Biochemist: The target is a fimbrial biogenesis chaperone from Klebsiella pneumoniae: VLDIYSSLSLIWRYSYCPVFQGATSPTDRESLFFFNTTSIPASSTEADRNTLQIAVRTKLKLIFRPKSLSDDVPVNHAKELSWSRSGNQVIVKNPSPFYINFMFIKVNGQSLIMKDKNFVAPFSSASYALPSTNGGKVEWKIINDMGGQSDLYQSSL

The starting design is an 88-residue minibinder: GPRSREAEAEATINRRRNKNGEFYDITVTVTVEGVTVVARFFYFPKSKSLRIISLKQVESSEEPLSEGEELQFLAPAIAMIIAFLENQ

Structure prediction before any mutation:
């Protein structure tokens, strides 16, 4: 795979008004924020100058890592996840201070549907629908800080 | 008004690729009334998500910012960078 590198520098000024009112983030775990951007696409032709500009909104997910965690990374904790079954659900527990972002979760070789919830928060649990009621083998990979994938991990349900 | 302050931002944006696709490796510096914060973050366009890799206040005679205040300085600049990247 060929890596493609390019570099761009921007300098700009703007009117700053705090967006996060009263916010302090915990220092012992990562935090998740959602925020929106609004932009108006630039016109590239003379005809486009005379058309109505339409604002574009983008919802962004931001994961913030406090300085106290700077010597550690989420991939170091991928093997620490624990898995259990509850009815027609599989439950994952994350004992680490990091958001664990999944590349995939497979049960008995079949990938689970994660939709918008492909992560488990620090010190938290998540659940996913199980296509079968039988126990089995869970396999997973997580996404590292560079957007790459971890080793494959596995456990029993 | 009395809550509005002028900010200056500078960003270096490096386009990179891994096995899962393209991402941006971005360093941004924001200065508000003489207080400067520098952050490095990755932006993953496929998932519309960001991960802040490092964040620090540059040495200053001003009172140190909390990590929450540092993030407040950065959020609008990050949003503007992402909007720029999405609308090229």
């Amino acid at each position: 795979v060929l890596d493609i590198y390019s570099s761009l520098s921007l300098i700009w000024r703007y009117s700053y008004c705090p967006v996060f009112q009263g916010a302090t983030s915990p220092t012992d775990r990562e935090s998740l924020f959602f925020f929106n951007t609004t932009s108006i696409p630039a016109s590239s032709t003379e005809a486009d100058r005379n058309t109505l500009q339409i604002a574009v909104r983008t919802k962004l997910k931001l994961i913030f890592r406090p300085k106290s965690l700077s010597d550690d990374v989420p991939v170091n904790h991928a093997k620490e996840l624990s898995w259990s079954r509850s009815g027609n659900q599989v439950i994952v527990k994350n004992p680490s201070p990091f958001y664990i972002n999944f590349m995939f979760i497979k049960v008995n070789g079949q990938s689970l549907i994660m939709k918008d919830k492909n992560f488990v928060a620090p010190f938290s649990s998540a659940s996913y629908a199980l296509p079968s009621t039988n126990g089995g083998k869970v396999e997973w990979k997580i996404i590292n800080d560079m957007g790459g994938q971890s080793d494959l991990y596995q456990s029993s349900l | 008004g009395p809550r509005s302050r002028e900010a200056e931002a500078e960003a270096t944006i490096n386009r990179r690729r891994n096995k899962n696709g393209e991402f941006y490796d971005i360093t941004v510096t924001v200065t508000v009334e003489g207080v400067t914060v520098v952050a490095r973050f990755f932006y993953f366009p496929k998932s519309k998500s960001l991960r802040i890799i490092s964040l620090k206040q540059v040495e200053s005679s001003e009172e140190p910012l909390s990590e929450g205040e540092e993030l407040q300085f950065l959020a609008p600049a990050i949003a503007m960078i992402i909007a720029f990247l999405e609308n090229q």

Where do they meet?

Structural biologist: The binder's first strand pairs with the target around Ser6 to Tyr14, and its fourth with target Lys61 and Ile63. Its helix covers hydrophobic target residues, including Trp12, Phe35 and Phe64. All structures here, and all verdicts on binding, come from computation rather than measurement.

Biochemist: The first trial is L50I. Binder Leu50, in the fourth strand, lies against target Leu60 and Leu62.

Structural biologist: It ranks better and becomes the current lead. Isoleucine keeps those contacts and adds target Phe35. Its branched shape suits a strand and probably fits this hydrophobic patch more closely.

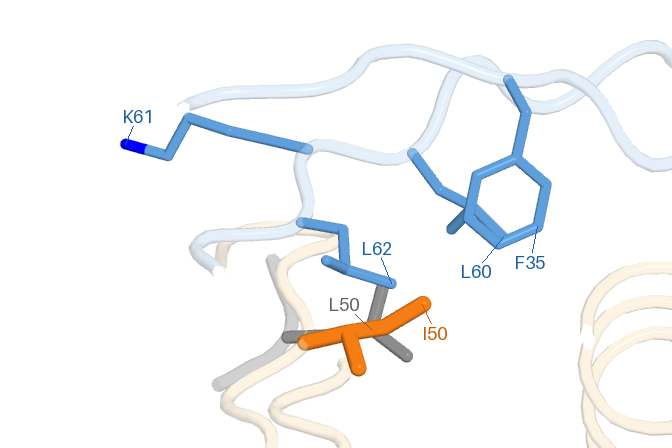
L50I beside target Phe35, Leu60 and Leu62, with the old side chain gray, the new one orange and target residues blue. Dashes in these pictures mark polar contacts in a single prediction; the text follows the consensus of the predictions, so the two can differ.

Biochemist: What about N18D, K19D and M80I? In a binder loop, Asn18 hydrogen-bonds to the backbone of target Met146 and Gly147, while Lys19 has no regular partner. Helical Met80 touches target Trp12 and Tyr14.

Structural biologist: The predicted effect is strongly negative, with no reliable placement of the binder. Aspartate cannot donate asparagine's side-chain hydrogen bonds, which may matter, but no change is isolated.

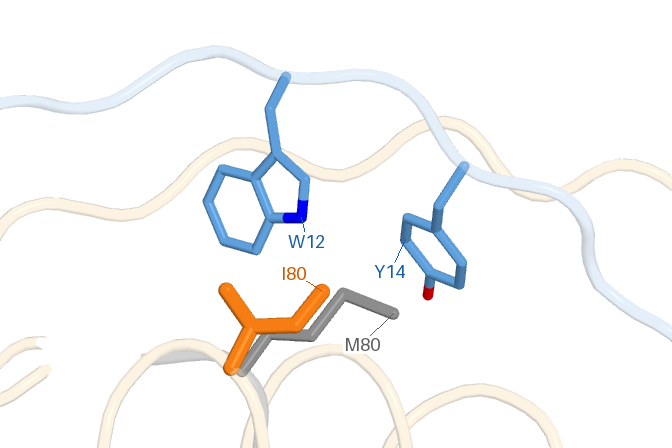
M80I near target Trp12 and Tyr14, with the variant overlaid on the earlier pose.

Biochemist: Next come I13F, F42I and P76H. Strand residues Ile13 and Phe42 touch target Leu8 and Leu10, and Asp145 and Met146, respectively. Helical Pro76 meets target Tyr14 and Tyr16.

Structural biologist: This ranks far worse, and the binder's position becomes uncertain. Reshaping any of these side chains could spoil the fit.

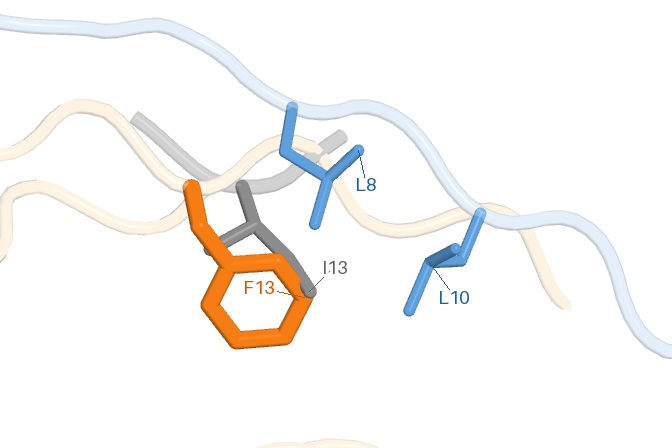
I13F beside target Leu8 and Leu10.

Biochemist: And K48A? Binder Lys48 rests on target Thr58 and pairs through its backbone with target Lys61.

Structural biologist: That is much less likely to bind, by the model, which finds no dependable pose. Alanine could still make backbone bonds, so lysine's reach or charge probably matters.

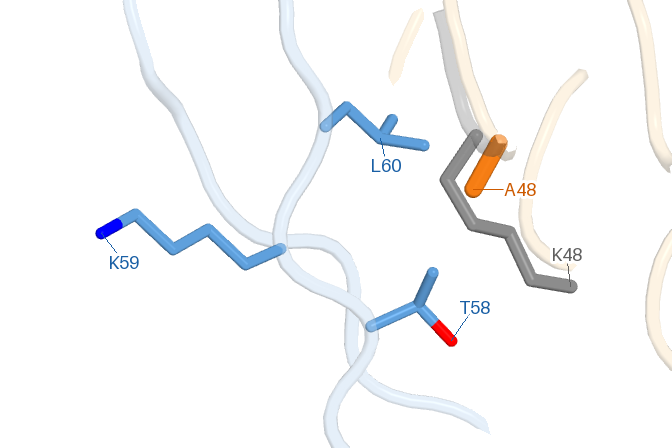
K48A near target Thr58, Lys59 and Leu60, with the variant superimposed on the earlier pose.

Biochemist: What of Y43I with I50W? Binder Tyr43, in the third strand, touches target Leu60; Ile50 meets target Phe35, Leu60 and Leu62.

Structural biologist: The pair is computed to be very unfavorable. Ile43 has no lasting contact, and Trp50 loses Phe35 and the backbone pairing. Tryptophan may be too bulky here, though losing tyrosine could contribute.

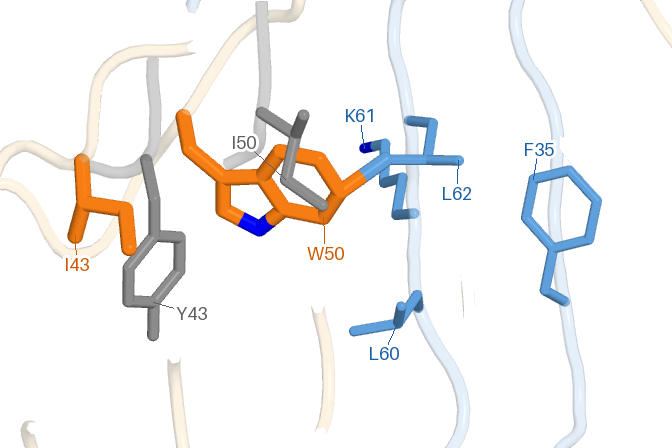
I50W and Y43I with target Phe35, Leu60 and Leu62.

Biochemist: Now R51Y. In the fourth strand, Arg51 forms salt bridges with target Glu30 and Asp145 and touches target Ile63, near the like-charged Arg65.

Structural biologist: It ranks far worse. Tyrosine keeps only Ile63, suggesting that a positive charge suits this acidic neighborhood.

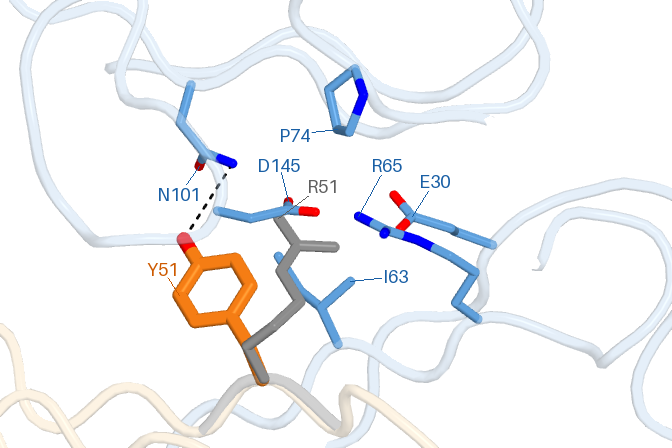
R51Y among target Glu30, Ile63, Arg65 and Asp145.

Biochemist: How do N14K and M80R fare? Asn14, in the first strand, hydrogen-bonds to target Ser7; Met80 lies on target Trp12 and Tyr14.

Structural biologist: The predicted effect is strongly positive, so both enter the current lead. Arg80 retains the aromatic partners, while Lys14 only grazes target Ser6 and Ser7. Binder Glu8 gains a salt bridge with target Arg13. Arginine can stack favorably on aromatic rings, but neither change can be credited alone.

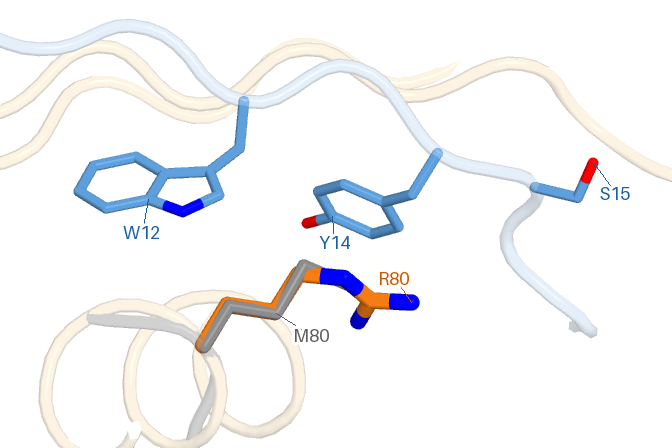
M80R beside target Trp12, Tyr14 and Ser15.

Biochemist: Consider P2I, R16N and I50W. Binder Pro2 has no steady partner, Arg16 skims the target's N-terminal residues and Met146, and Ile50 occupies its hydrophobic patch.

Structural biologist: The combination ranks far worse, and the binder docks differently. Trp50 now meets target Tyr5 and Leu8, Ile2 brushes target residues around Leu52, and Asn16 has no consistent contact. Bulk at position 50 is again suspect, without being isolated.

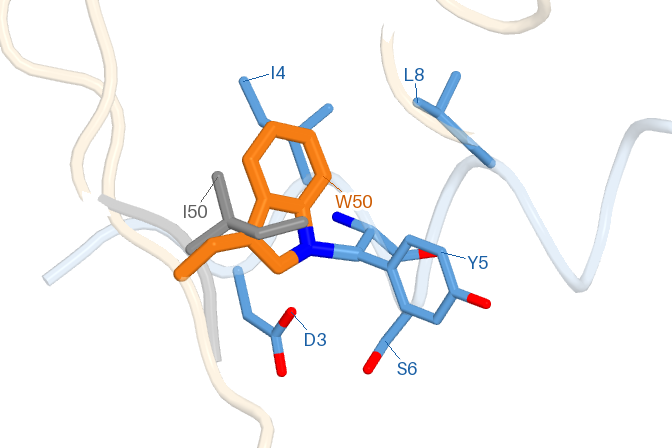
I50W near target Tyr5 and Leu8, with the old binder overlaid on the new pose.

Biochemist: And S4A with F23L? Loop residue Ser4 brushes target Ser15 and Tyr16; Phe23, in the second strand, touches target Val1.

Structural biologist: They are computed to be unfavorable. Ala4 grazes target Tyr16 and Cys17, and Leu23 meets target Met146. Binder Glu8 loses its salt bridge, which might explain part of the decline.

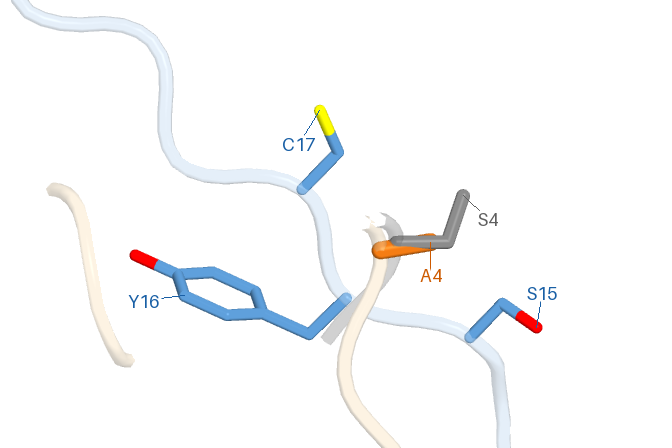
S4A near target Ser15, Tyr16 and Cys17.

Biochemist: Then N20R, I52L and F73M? Loop residue Asn20 hydrogen-bonds to target Gly147's backbone, strand residue Ile52 touches target Leu62, and helical Phe73 meets target Tyr16.

Structural biologist: This is less likely to bind, by the model. Arg20 keeps its bond and adds target Met103, Ile143 and Gly148. Leu52 moves to target Phe64 and pairs with Ile63; Met73 retains Tyr16. Losses elsewhere, including binder Glu67's salt bridge to target Lys67, may outweigh the gains.

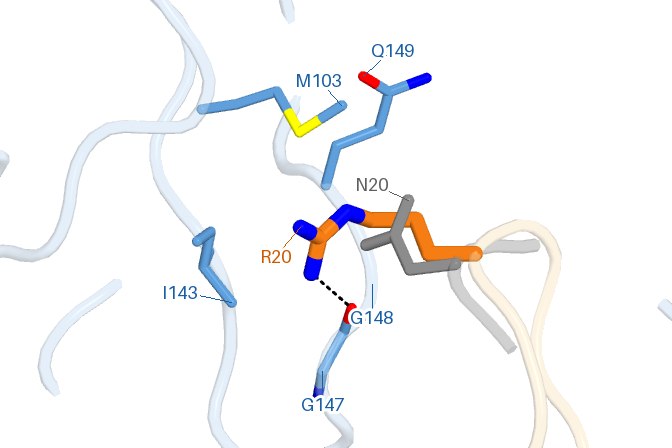
N20R beside target Met103, Ile143, Gly147 and Gly148.

Biochemist: What about F44Q, I52V and F73L? Phe44, in the third strand, covers target Met146 and Gly147. Ile52 and Phe73 still meet target Leu62 and Tyr16, respectively.

Structural biologist: They rank better, and all join the current lead. Val52 touches both Leu62 and Phe64 on the target and pairs with the backbone of its Ile63 and Arg65. Gln44 keeps Gly147, while Leu73 brushes target Tyr14. Smaller valine may let the strands settle together, though the changes are not tested separately.

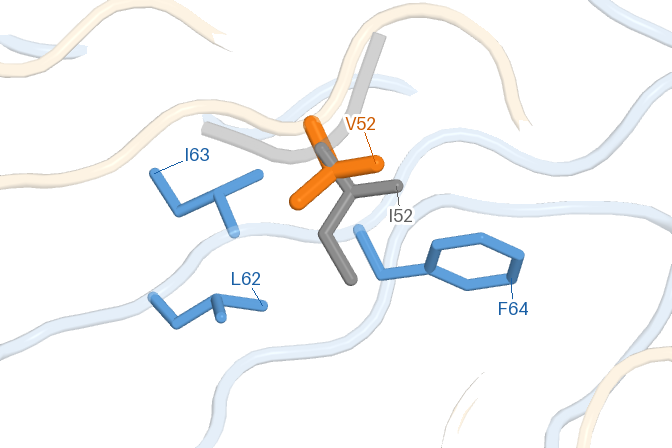
I52V with target Leu62, Ile63 and Phe64.

Biochemist: And S66N, at a loop position without a regular partner?

Structural biologist: The predicted effect is neutral, so the current lead stays. Asparagine merely grazes target Ala23, probably too lightly to matter.

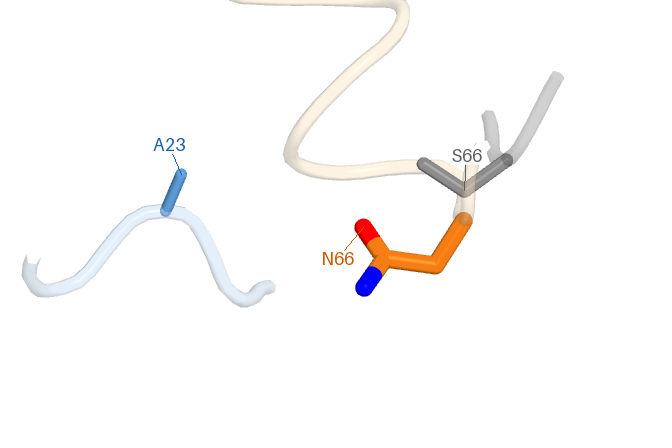
S66N near target Ala23.

Biochemist: What does R5A do? Binder Arg5, in a loop, only skims target Tyr14.

Structural biologist: It ranks about the same and is not kept. Alanine brushes target Tyr14 and Tyr16, so the long charged side chain seems dispensable.

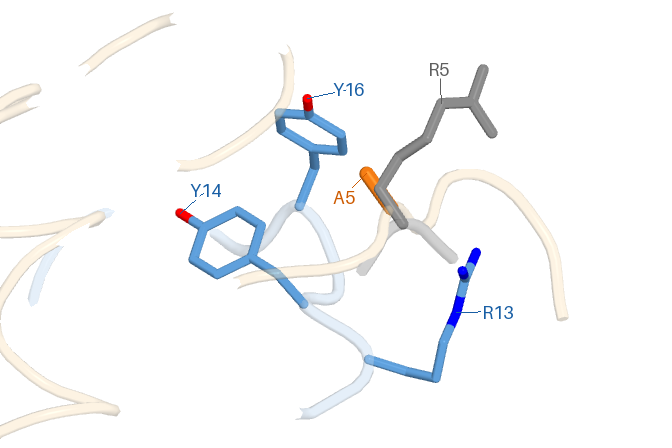
R5A near target Arg13, Tyr14 and Tyr16.

Biochemist: How about E86R? Helical Glu86 makes no persistent target contact.

Structural biologist: It is computed to be unfavorable, although arginine hydrogen-bonds to target Ser39 and Thr58 and lies against the latter. These contacts don't explain the decline.

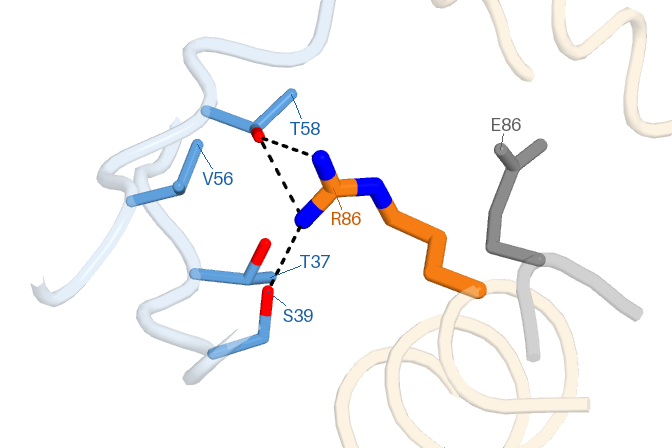
E86R with target Thr37, Ser39 and Thr58.

Biochemist: Take K14N, F42L and S47F. Binder Lys14 now touches and hydrogen-bonds to target Tyr5, Phe42 covers target Asp145 and Met146, and loop residue Ser47 has no steady partner.

Structural biologist: The predicted effect is strongly negative. Asn14 returns to target Ser7, Leu42 keeps its partners, and Phe47 reaches target Ile143 and Gly147. Binder Arg16 loses its salt bridge to target Asp3, and binder Lys48 leaves Thr58. That hints at a role for Lys14, but any of these changes could be responsible.

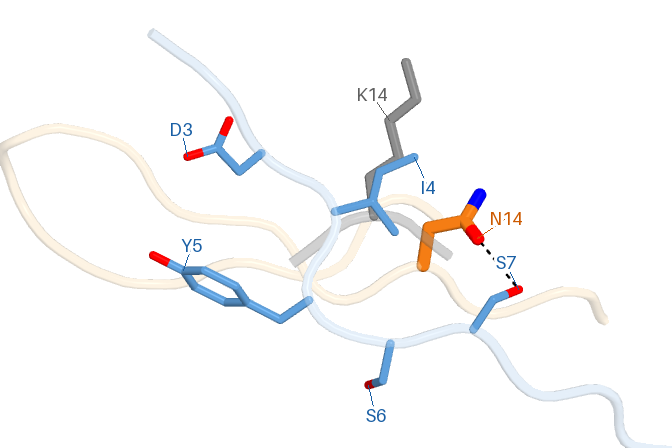
K14N near target Tyr5, Ser6 and Ser7.

Biochemist: And E6K, R15Q and Y43T? Of these strand residues, Glu6 lacks a regular partner, Arg15 grazes target Ile4, and Tyr43 grazes target Leu60.

Structural biologist: The variant ranks worse. Gln15 gains hydrogen bonds with target Tyr5 and Ser6, Lys6 brushes target Tyr14 and Ser15, and Thr43 has no stable contact. Binder Asn18 and Asn20 lose their hydrogen bonds, and Ile50 leaves target Phe35, possibly outweighing the gain.

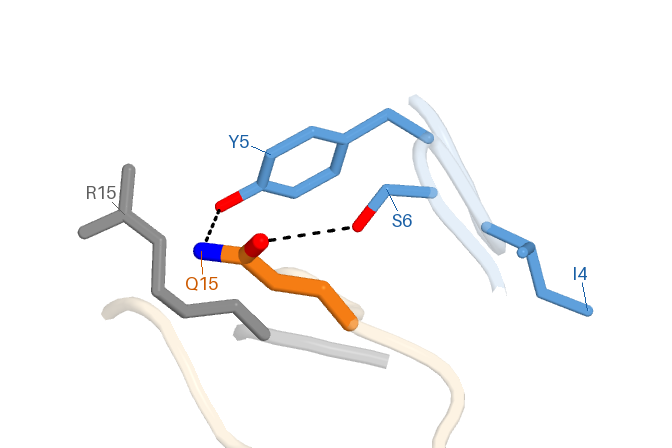
R15Q beside target Ile4, Tyr5 and Ser6.

Biochemist: What of N18T with S47F? Binder Asn18 hydrogen-bonds to target Met146's backbone; Ser47 remains unengaged.

Structural biologist: That is less likely to bind, by the model. Thr18 touches Met146 without the hydrogen bond, and Phe47 meets target Met103, Ile143 and Gly147. The lost bond may be costly, but Phe47 appears in both this and an earlier weaker-ranked variant.

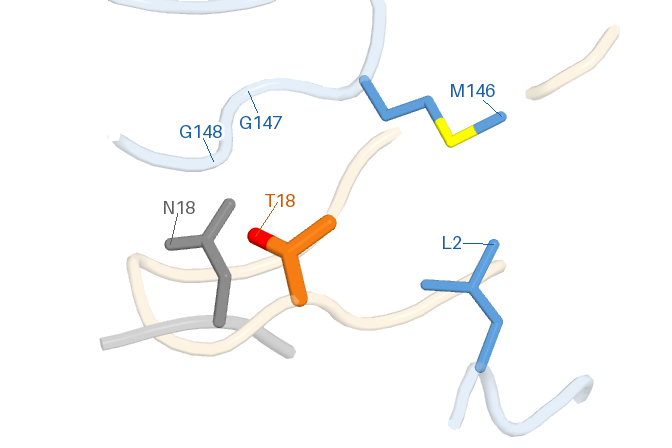
N18T near target Met146, Gly147 and Gly148.

Biochemist: Which design comes out best overall?

Structural biologist: The one carrying N14K, F44Q, L50I, I52V, F73L and M80R. It ranks far better than the start, with a confidently predicted interface: GPRSREAEAEATIKRRRNKNGEFYDITVTVTVEGVTVVARFFYQPKSKSIRVISLKQVESSEEPLSEGEELQLLAPAIARIIAFLENQ

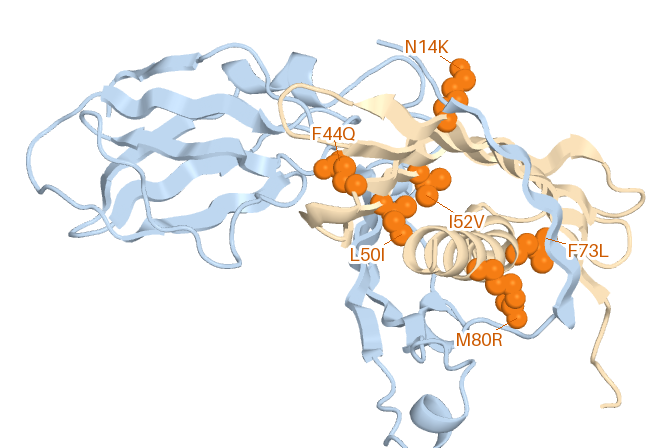
The final complex, with the target pale blue, the binder pale orange and side chains that differ from the start as orange spheres.

Biochemist: So what does this target want from a binder?

Structural biologist: The predictions favor a strand paired along target Lys61 to Arg65, with compact, branched side chains, Ile50 and Val52, against the target's Phe35, Leu60, Leu62 and Phe64. They favor keeping binder Lys48 by target Thr58 and Arg51 by target Asp145; these and Ile50 have support from single changes.

The best design also places helical Leu71, Ile82 and Phe84 on hydrophobic target residues, and pairs Glu67 and Glu70 with target Lys67. Binder Lys14 at target Tyr5 and Arg80 at target Trp12 are favored as a pair. Binder Asn18 and Asn20 offer hydrogen bonds to the backbone of the target's Met146 loop, which Phe23 and Phe42 cover. Binder positions 5 and 66 appear tolerant.

The predictions argue against alanine at 48, tyrosine at 51 and arginine at 86, and, less certainly, tryptophan at 50 and phenylalanine at 47. Extra contacts alone do not ensure better predicted binding, particularly when existing ones are lost.